# Tuning a helical minibinder against IraP

The starting design is a 92-residue, three-helix minibinder aimed at the anti-adapter protein IraP.

Target sequence: MKNLIAELLVKLAQKEEEAKELTVQVEALEIVVTALLRHMEHDAQQALIQDIEQAIDQVTPCPPVNDHDAMLLQQYLKKLLRHPRS

Starting design: SRRIRRLRRRVRRLQRSFYEQLERVLLERPRDRERARRMMERIHRRYERILEEFQRQLEEAEEEEREAFEEAIQIVGLLIYKAEIVLNVLNN

This is the structural model for those sequences.
Amino acid sequence: MKNLIAELLVKLAQKEEEAKELTVQVEALEIVVTALLRHMEHDAQQALIQDIEQAIDQVTPCPPVNDHDAMLLQQYLKKLLRHPRS
Amino acid sequence: SRRIRRLRRRVRRLQRSFYEQLERVLLERPRDRERARRMMERIHRRYERILEEFQRQLEEAEEEEREAFEEAIQIVGLLIYKAEIVLNVLNN
């Protein structure tokens, strides 16, 4: 059990499990958000989308937030909002 | 390494708890937006205190622990940023 390759494979499996757990959490939230958006009247839904897009522009990420992570979050939010209007 | 593993488990619990609480905020918003805002404010304050705790712990951390605390701080900082986005929305 002192094989470098075996040690790397164990670490890879640990990282994959951690990523899976986070993915499941994100997918659960996407389901809730999608359901909420679908239950809204059209005008209210559009107003909410505009509010979120404005919040992305108005709320400035500050240290310790990594600029790259903040940008990825903003891109994902915009992608999610373009999805389902009906 | 044992302390690092414990820290990483705590961070994972903080992430999970954040999203569970956020889900409840989002479900409450159409029913009572002011209550949803107060719920989100409590989450924001709690995670700000946790960030401060981690920043203080980083100052006292051993060399081999520093990367783990820096990672934890980045993760919690991003959660706080998400909370601030949600709060901005709830304040409109």
């Amino acid at each position: 059990m002192k094989n470098l390759i075996a040690e790397l494979l164990v670490k890879l499996a640990q990282k994959e499990e951690e990523a899976k757990e986070l993915t499941v959490q994100v997918e659960a939230l996407e389901i809730v958000v999608t359901a909420l958006l679908r239950h809204m009247e059209h005008d209210a839904q559009q107003a909410l989308i505009q509010d979120i897009e404005q919040a992305i522009d108005q709320v400035t990420p500050c240290p310790p937030v990594n600029d790259h992570d903040a940008m990825l979050l903003q891109q994902y939010l915009k992608k999610l909002l373009r999805h389902p209007r009906s | 390494s044992r302390r690092i593993r414990r820290l990483r488990r705590r961070v994972r619990r903080l992430q999970r708890s954040f999203y569970e609480q956020l889900e409840r905020v989002l479900l409450e918003r159409p029913r009572d937006r002011e209550r949803a805002r107060r719920m989100m404010e409590r989450i924001h304050r709690r995670y700000e205190r946790i960030l401060e705790e981690f920043q203080r712990q980083l100052e006292e951390a051993e060399e081999e622990e520093r990367e783990a605390f820096e990672e934890a701080i980045q993760i919690v900082g991003l959660l706080i940023y998400k909370a601030e986005i949600v709060l901005n929305v709830l304040n409109n």

The binder's first helix lies along the target from Glu18 to Val32. Its third helix covers the target's Val59–Asn66 loop and the flanking helices, while the second contributes Leu51, against the target's Pro64.

All structures and binding effects here come from prediction, not laboratory measurement. Substitutions are always in the binder. Each mutant is built on and compared with the working design, the best so far, and only improvements carry forward.

## 1. p.Phe69Tyr

Problem: What does p.Phe69Tyr do to predicted binding?

Solution: Nothing notable. Neither ring at this third-helix position keeps in contact with IraP, so the added hydroxyl has no evident partner.

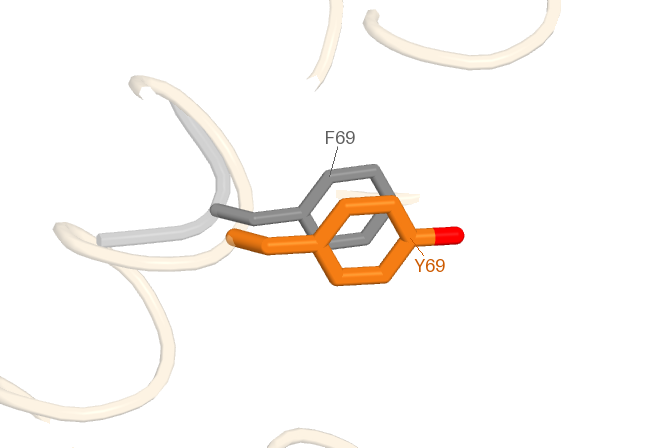
Close-up of p.Phe69Tyr, with the old side chain gray and the new orange; target residues, blue in these close-ups, are too distant to appear here. Here and below, any dashes link polar atoms that lie close in one sampled model; the text follows the consensus of the predictions, so the two can differ.

## 2. p.Arg12Tyr + p.Gln74Arg

Problem: Is p.Arg12Tyr + p.Gln74Arg likely to strengthen binding?

Solution: Yes, greatly, and this becomes the working design. In the first helix, Arg12 formed a salt bridge with the target's Glu18. Tyr12 instead spreads against Glu18, Glu21 and Leu22, hydrogen-bonding to Glu21, while the binder's Arg9 takes over the bridge.

In the third helix, Gln74 hydrogen-bonded to the target backbone at Pro64 and Asn66. Arg74 rests against Asn66 and pairs with the acidic Asp69. Broader packing and charge pairing may both help, but their shares cannot be separated.

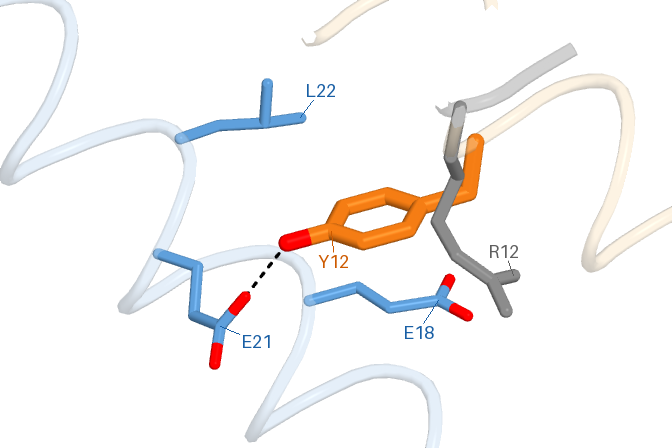
p.Arg12Tyr beside the target's Glu18, Glu21 and Leu22.

## 3. p.Leu26Gln + p.Asn88Phe

Problem: Does p.Leu26Gln + p.Asn88Phe weaken the modelled interaction?

Solution: Yes, severely. First-helix Leu26 grazed the target's Val33 and Leu36, a hydrophobic contact that polar Gln26 gives up. In the third helix, Phe88 keeps Asn88's contacts with the target's Ala55 and Val59 and reaches Gln54, but cannot hydrogen-bond to Gln58. The binder's Arg9 and Arg16 also lose their salt bridges.

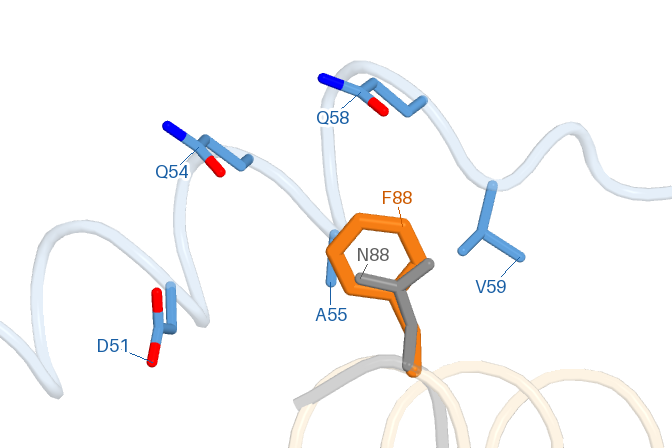
p.Asn88Phe with the target's Gln54, Ala55, Gln58 and Val59.

## 4. p.Arg9Glu + p.Glu23Asp

Problem: Where does p.Arg9Glu + p.Glu23Asp rank against the working design in predicted binding?

Solution: Below it. Both sit in the first helix. Reversing the charge at 9 removes the bridge to the target's Glu18. Glu23 lay across the target's Leu29 and Val32, but the shorter Asp23 reaches only Leu29, and the binder's Leu27 loses Val32 too. Either substitution could be responsible.

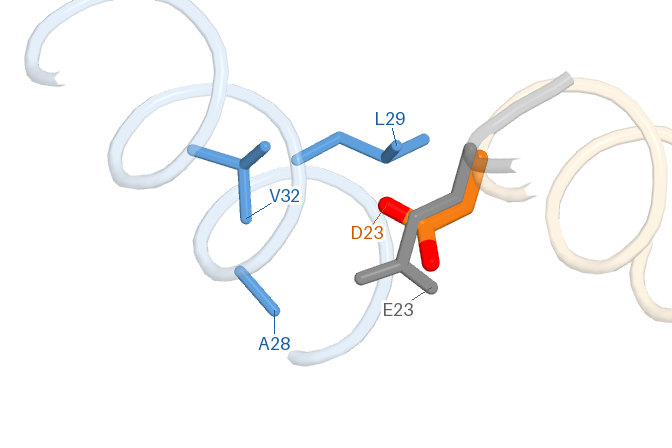
p.Glu23Asp near the target's Ala28, Leu29 and Val32.

## 5. p.Asn88Phe

Problem: How does p.Asn88Phe alone fare in the predictions?

Solution: About equally. Wider contact along the target's Gln54–Val59 stretch may offset the lost hydrogen bond to Gln58. This suggests that mutant 3 suffered from p.Leu26Gln, alone or in combination.

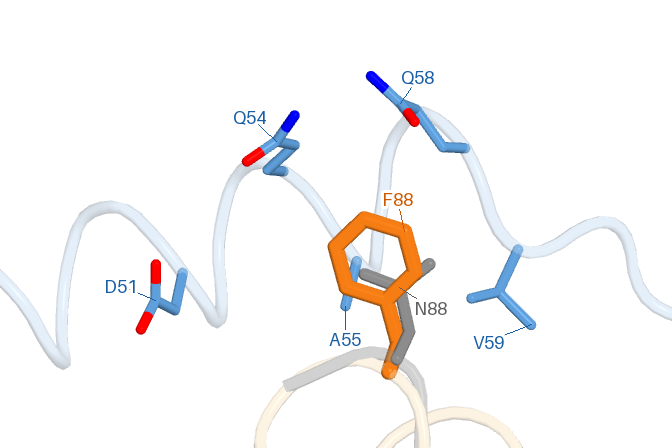
p.Asn88Phe facing the target's Gln54, Ala55, Gln58 and Val59.

## 6. p.Asn92Ser

Problem: What does p.Asn92Ser do to the computed strength of the complex?

Solution: Very little. The binder's last residue only skims the target's Asp51 and Gln54, and serine still skims Asp51. The binder's Arg9 loses its bridge to Glu18 without apparent cost.

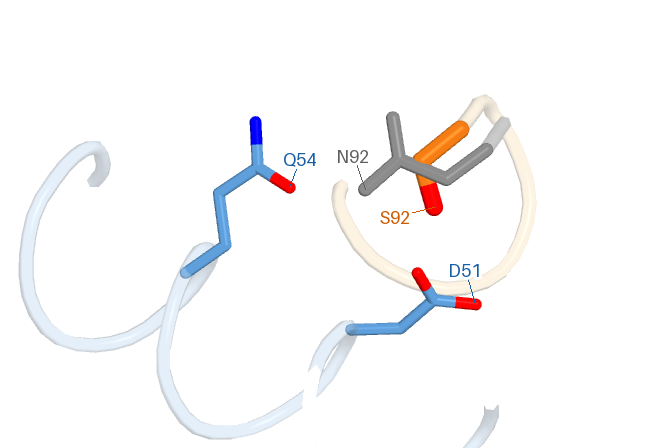
p.Asn92Ser near the target's Asp51 and Gln54.

## 7. p.Leu51Ile

Problem: Is p.Leu51Ile likely to strengthen binding?

Solution: No, it probably weakens it. Both side chains meet the target's Pro64, and Arg9's bridge also lapsed harmlessly in mutant 6, so the contacts do not explain the drop. Branching next to the backbone may suit this second-helix site less well.

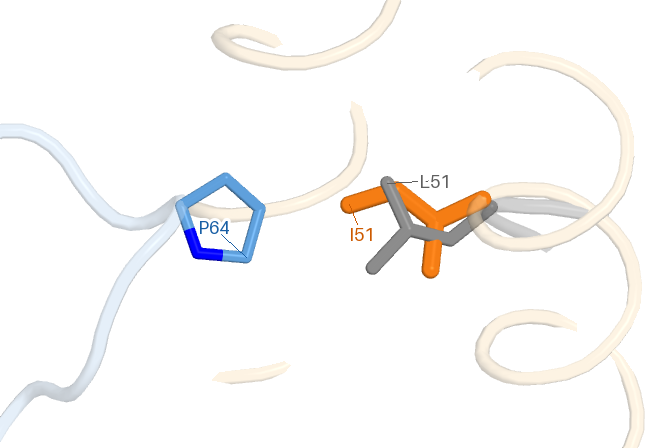
p.Leu51Ile against the target's Pro64.

## 8. p.Tyr12Phe + p.Ile85Met

Problem: Does p.Tyr12Phe + p.Ile85Met weaken the predicted interaction?

Solution: Yes, it does. Phe12 retains the ring's contacts but lacks the hydroxyl that bonded to the target's Glu21. Third-helix Met85 extends beyond Ile85's partner, Val59, to the target's Leu73 and Leu77, while the binder's Tyr81 loses Val65. The missing hydrogen bond is a plausible cause, though methionine may also fit poorly.

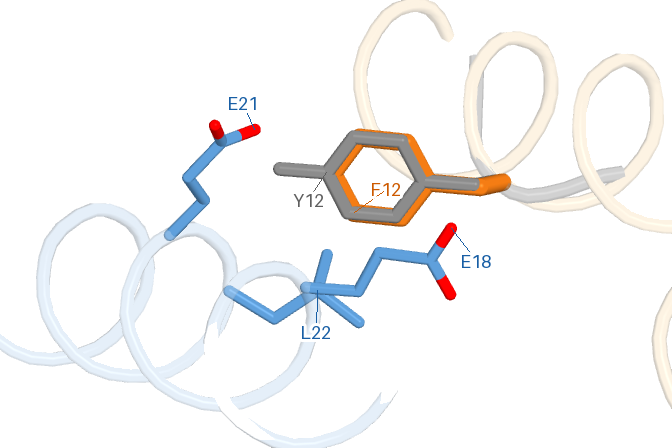
p.Tyr12Phe with the target's Glu18, Glu21 and Leu22.

## 9. p.Leu78Ile

Problem: How should p.Leu78Ile be ranked for expected binding?

Solution: Level with the working design. Either side chain leans on the target's Asp69, so this third-helix site appears less particular about shape than position 51.

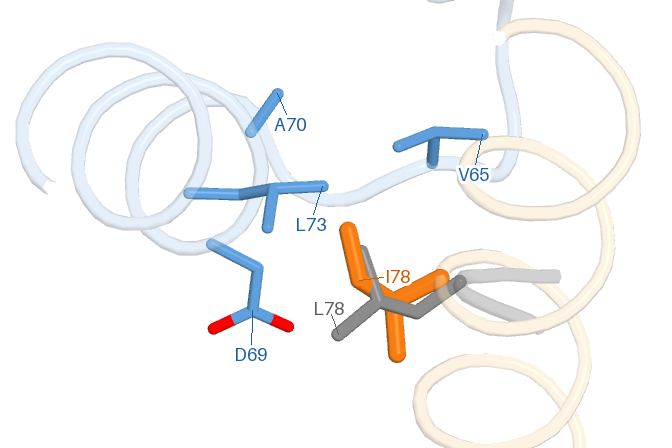
p.Leu78Ile near the target's Val65, Asp69, Ala70 and Leu73.

## 10. p.Tyr81Leu + p.Lys82Tyr

Problem: How does p.Tyr81Leu + p.Lys82Tyr fare in modelled binding?

Solution: Far worse. Third-helix Tyr81 nestled among the target's Val59, Pro61, Val65, Ala70 and Leu73 and hydrogen-bonded to the target's Gln74, while Lys82 lay against Leu73. The mutant cannot be placed reliably, so its contacts are unknown. Leucine may underfill that hydrophobic pocket, or the new ring at 82 may interfere.

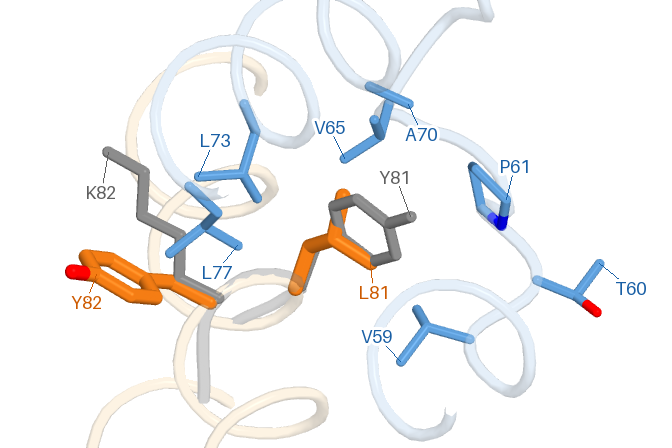
p.Tyr81Leu + p.Lys82Tyr with target residues including Val59, Pro61, Val65, Ala70 and Leu73.

## 11. p.Arg8Glu

Problem: What does p.Arg8Glu do to predicted binding?

Solution: It strengthens it, and the mutant becomes the working design. First-helix Arg8 had no lasting partner, whereas Glu8 forms a salt bridge with the target's Lys11. An acid likely suits this basic patch better, even though the binder's Arg9 lets go of Glu18.

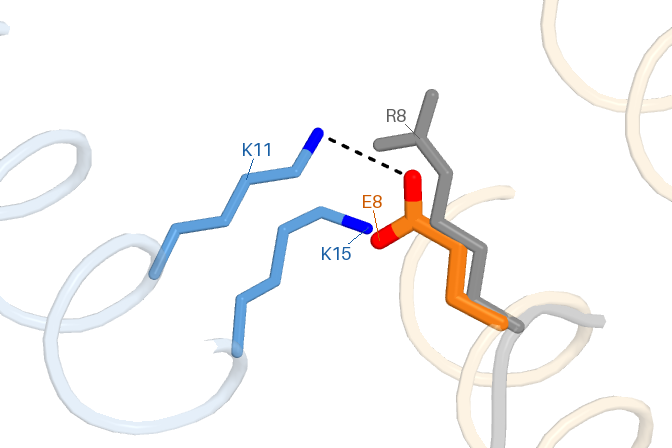
p.Arg8Glu facing the target's Lys11 and Lys15.

## 12. p.Glu20Asp + p.Gly77Ala

Problem: Is p.Glu20Asp + p.Gly77Ala likely to strengthen binding?

Solution: Yes, and both substitutions join the working design. First-helix position 20 just brushes the target's Gln25 either way. Third-helix Gly77 scarcely reached the target's Val65, but alanine's methyl settles against Pro64 and Val65. Filling that gap, with a residue that favors helices, could explain the gain, though neither change is tested alone.

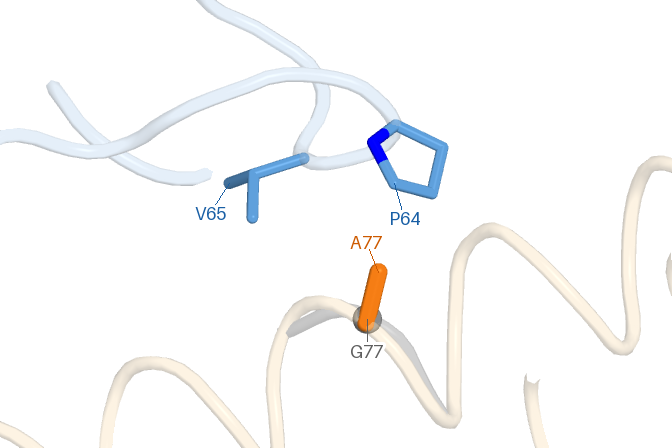
p.Gly77Ala against the target's Pro64 and Val65.

## 13. p.Pro30Leu + p.Glu52Ala

Problem: Does p.Pro30Leu + p.Glu52Ala weaken the computed interaction?

Solution: Yes. Leu30 makes fuller contact with the target's Leu36 than proline did, and second-helix position 52 engages IraP in neither form. The contacts leave the loss unexplained; perhaps proline shapes the first helix's end, or Glu52 supports the fold.

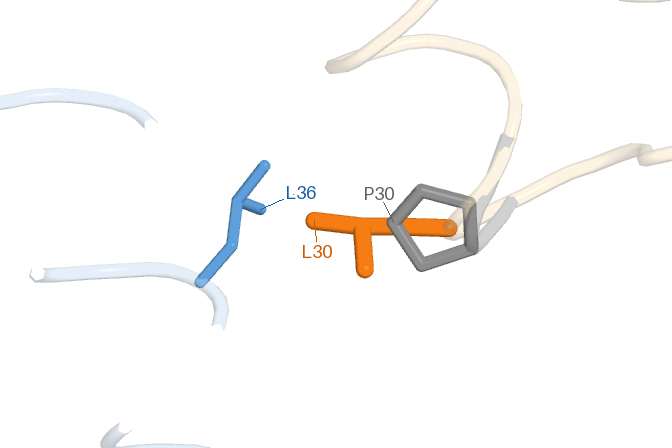
p.Pro30Leu beside the target's Leu36.

## 14. p.Arg5Glu + p.Glu63Pro

Problem: Where does p.Arg5Glu + p.Glu63Pro rank in predicted binding?

Solution: Level with the working design. Neither position, in the first and third helices respectively, holds onto IraP before or after. Unlike Glu8, the new Glu5 finds no lysine partner.

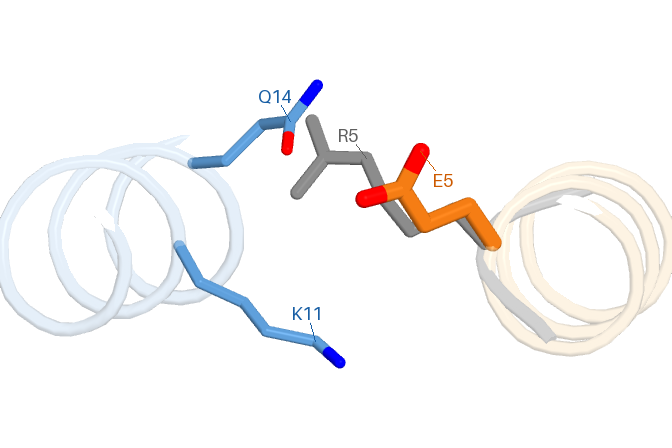
p.Arg5Glu with the target's Lys11 and Gln14.

## 15. p.Arg16Lys + p.Leu51Val

Problem: How is p.Arg16Lys + p.Leu51Val expected to fare against the target?

Solution: Worse than the working design. First-helix Lys16 preserves contact with the target's Leu22 and a backbone hydrogen bond with Gln25, but loses arginine's Glu21 salt bridge and further bond to Gln25. The smaller Val51 falls short of the target's Pro64. Both losses may matter, and valine shares the branching suspected in mutant 7.

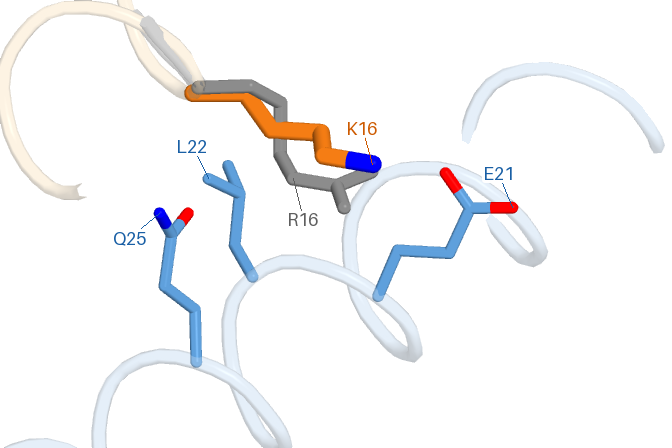
p.Arg16Lys with the target's Glu21, Leu22 and Gln25.

## 16. p.Tyr12Trp + p.Arg74Lys

Problem: What does p.Tyr12Trp + p.Arg74Lys do to the modelled strength of the complex?

Solution: It weakens it. Trp12 hydrogen-bonds to the backbone of the target's Glu18 but gives up Leu22 and the bond to Glu21. Lys74 only grazes the target's Asn66 and Asp69, losing arginine's salt bridge, and the binder's Glu8 releases Lys11. Keeping a ring and a positive charge seems insufficient, though blame cannot be divided.

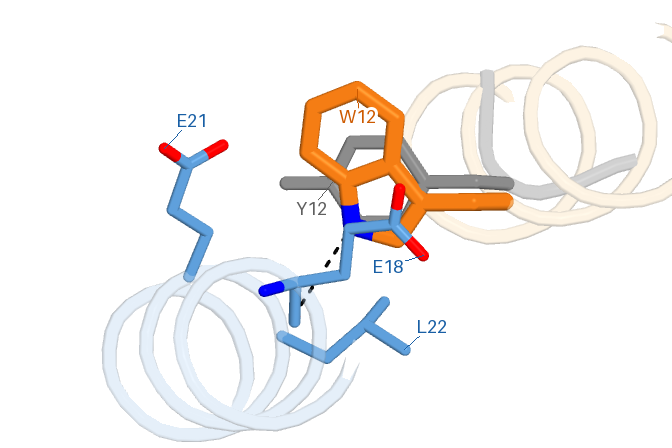
p.Tyr12Trp beside the target's Glu18, Glu21 and Leu22.

## What IraP wants from a binder

The best design is mutant 12, carrying p.Arg8Glu + p.Arg12Tyr + p.Glu20Asp + p.Gln74Arg + p.Gly77Ala. It has a confidently modelled interface and is predicted to bind far better than the starting design.

Final design: SRRIRRLERRVYRLQRSFYDQLERVLLERPRDRERARRMMERIHRRYERILEEFQRQLEEAEEEEREAFEEAIRIVALLIYKAEIVLNVLNN

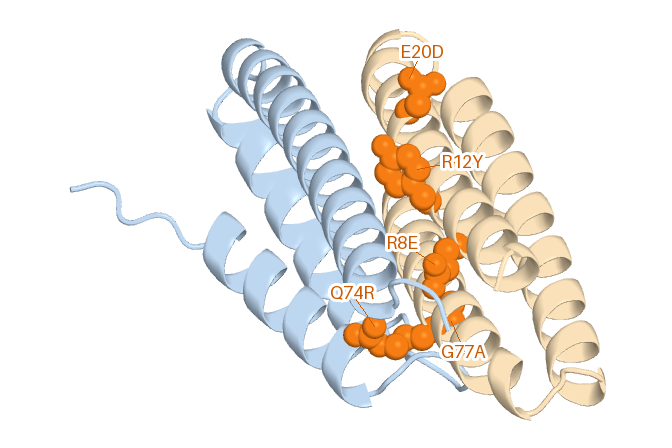
The final complex, with the target pale blue, the binder pale orange and side chains that differ from the start as orange spheres.

Along the binder's first helix, the predictions favor an acid at 8 for the target's Lys11 and Lys15, tyrosine at 12 and arginine at 16 for Glu21 and Leu22, and enough reach at 19, 23 and 27 to cover Leu29 and Val32.

Around the target's loop, they favor Leu51 and a small Ala77 against Pro64, Arg74 paired with the target's Asp69, and Tyr81 in the hydrophobic pocket, with Ile85 beside Val59. Binder positions 69, 78, 88 and 92 tolerate the alternatives tried.

The predictions argue against isoleucine at 51 and, from paired substitutions only, against a polar residue at 26, shortening 23, lysine at 16 or 74, other rings at 12, and replacing Pro30 or Tyr81. Extra contact alone does not guarantee a better predicted binder.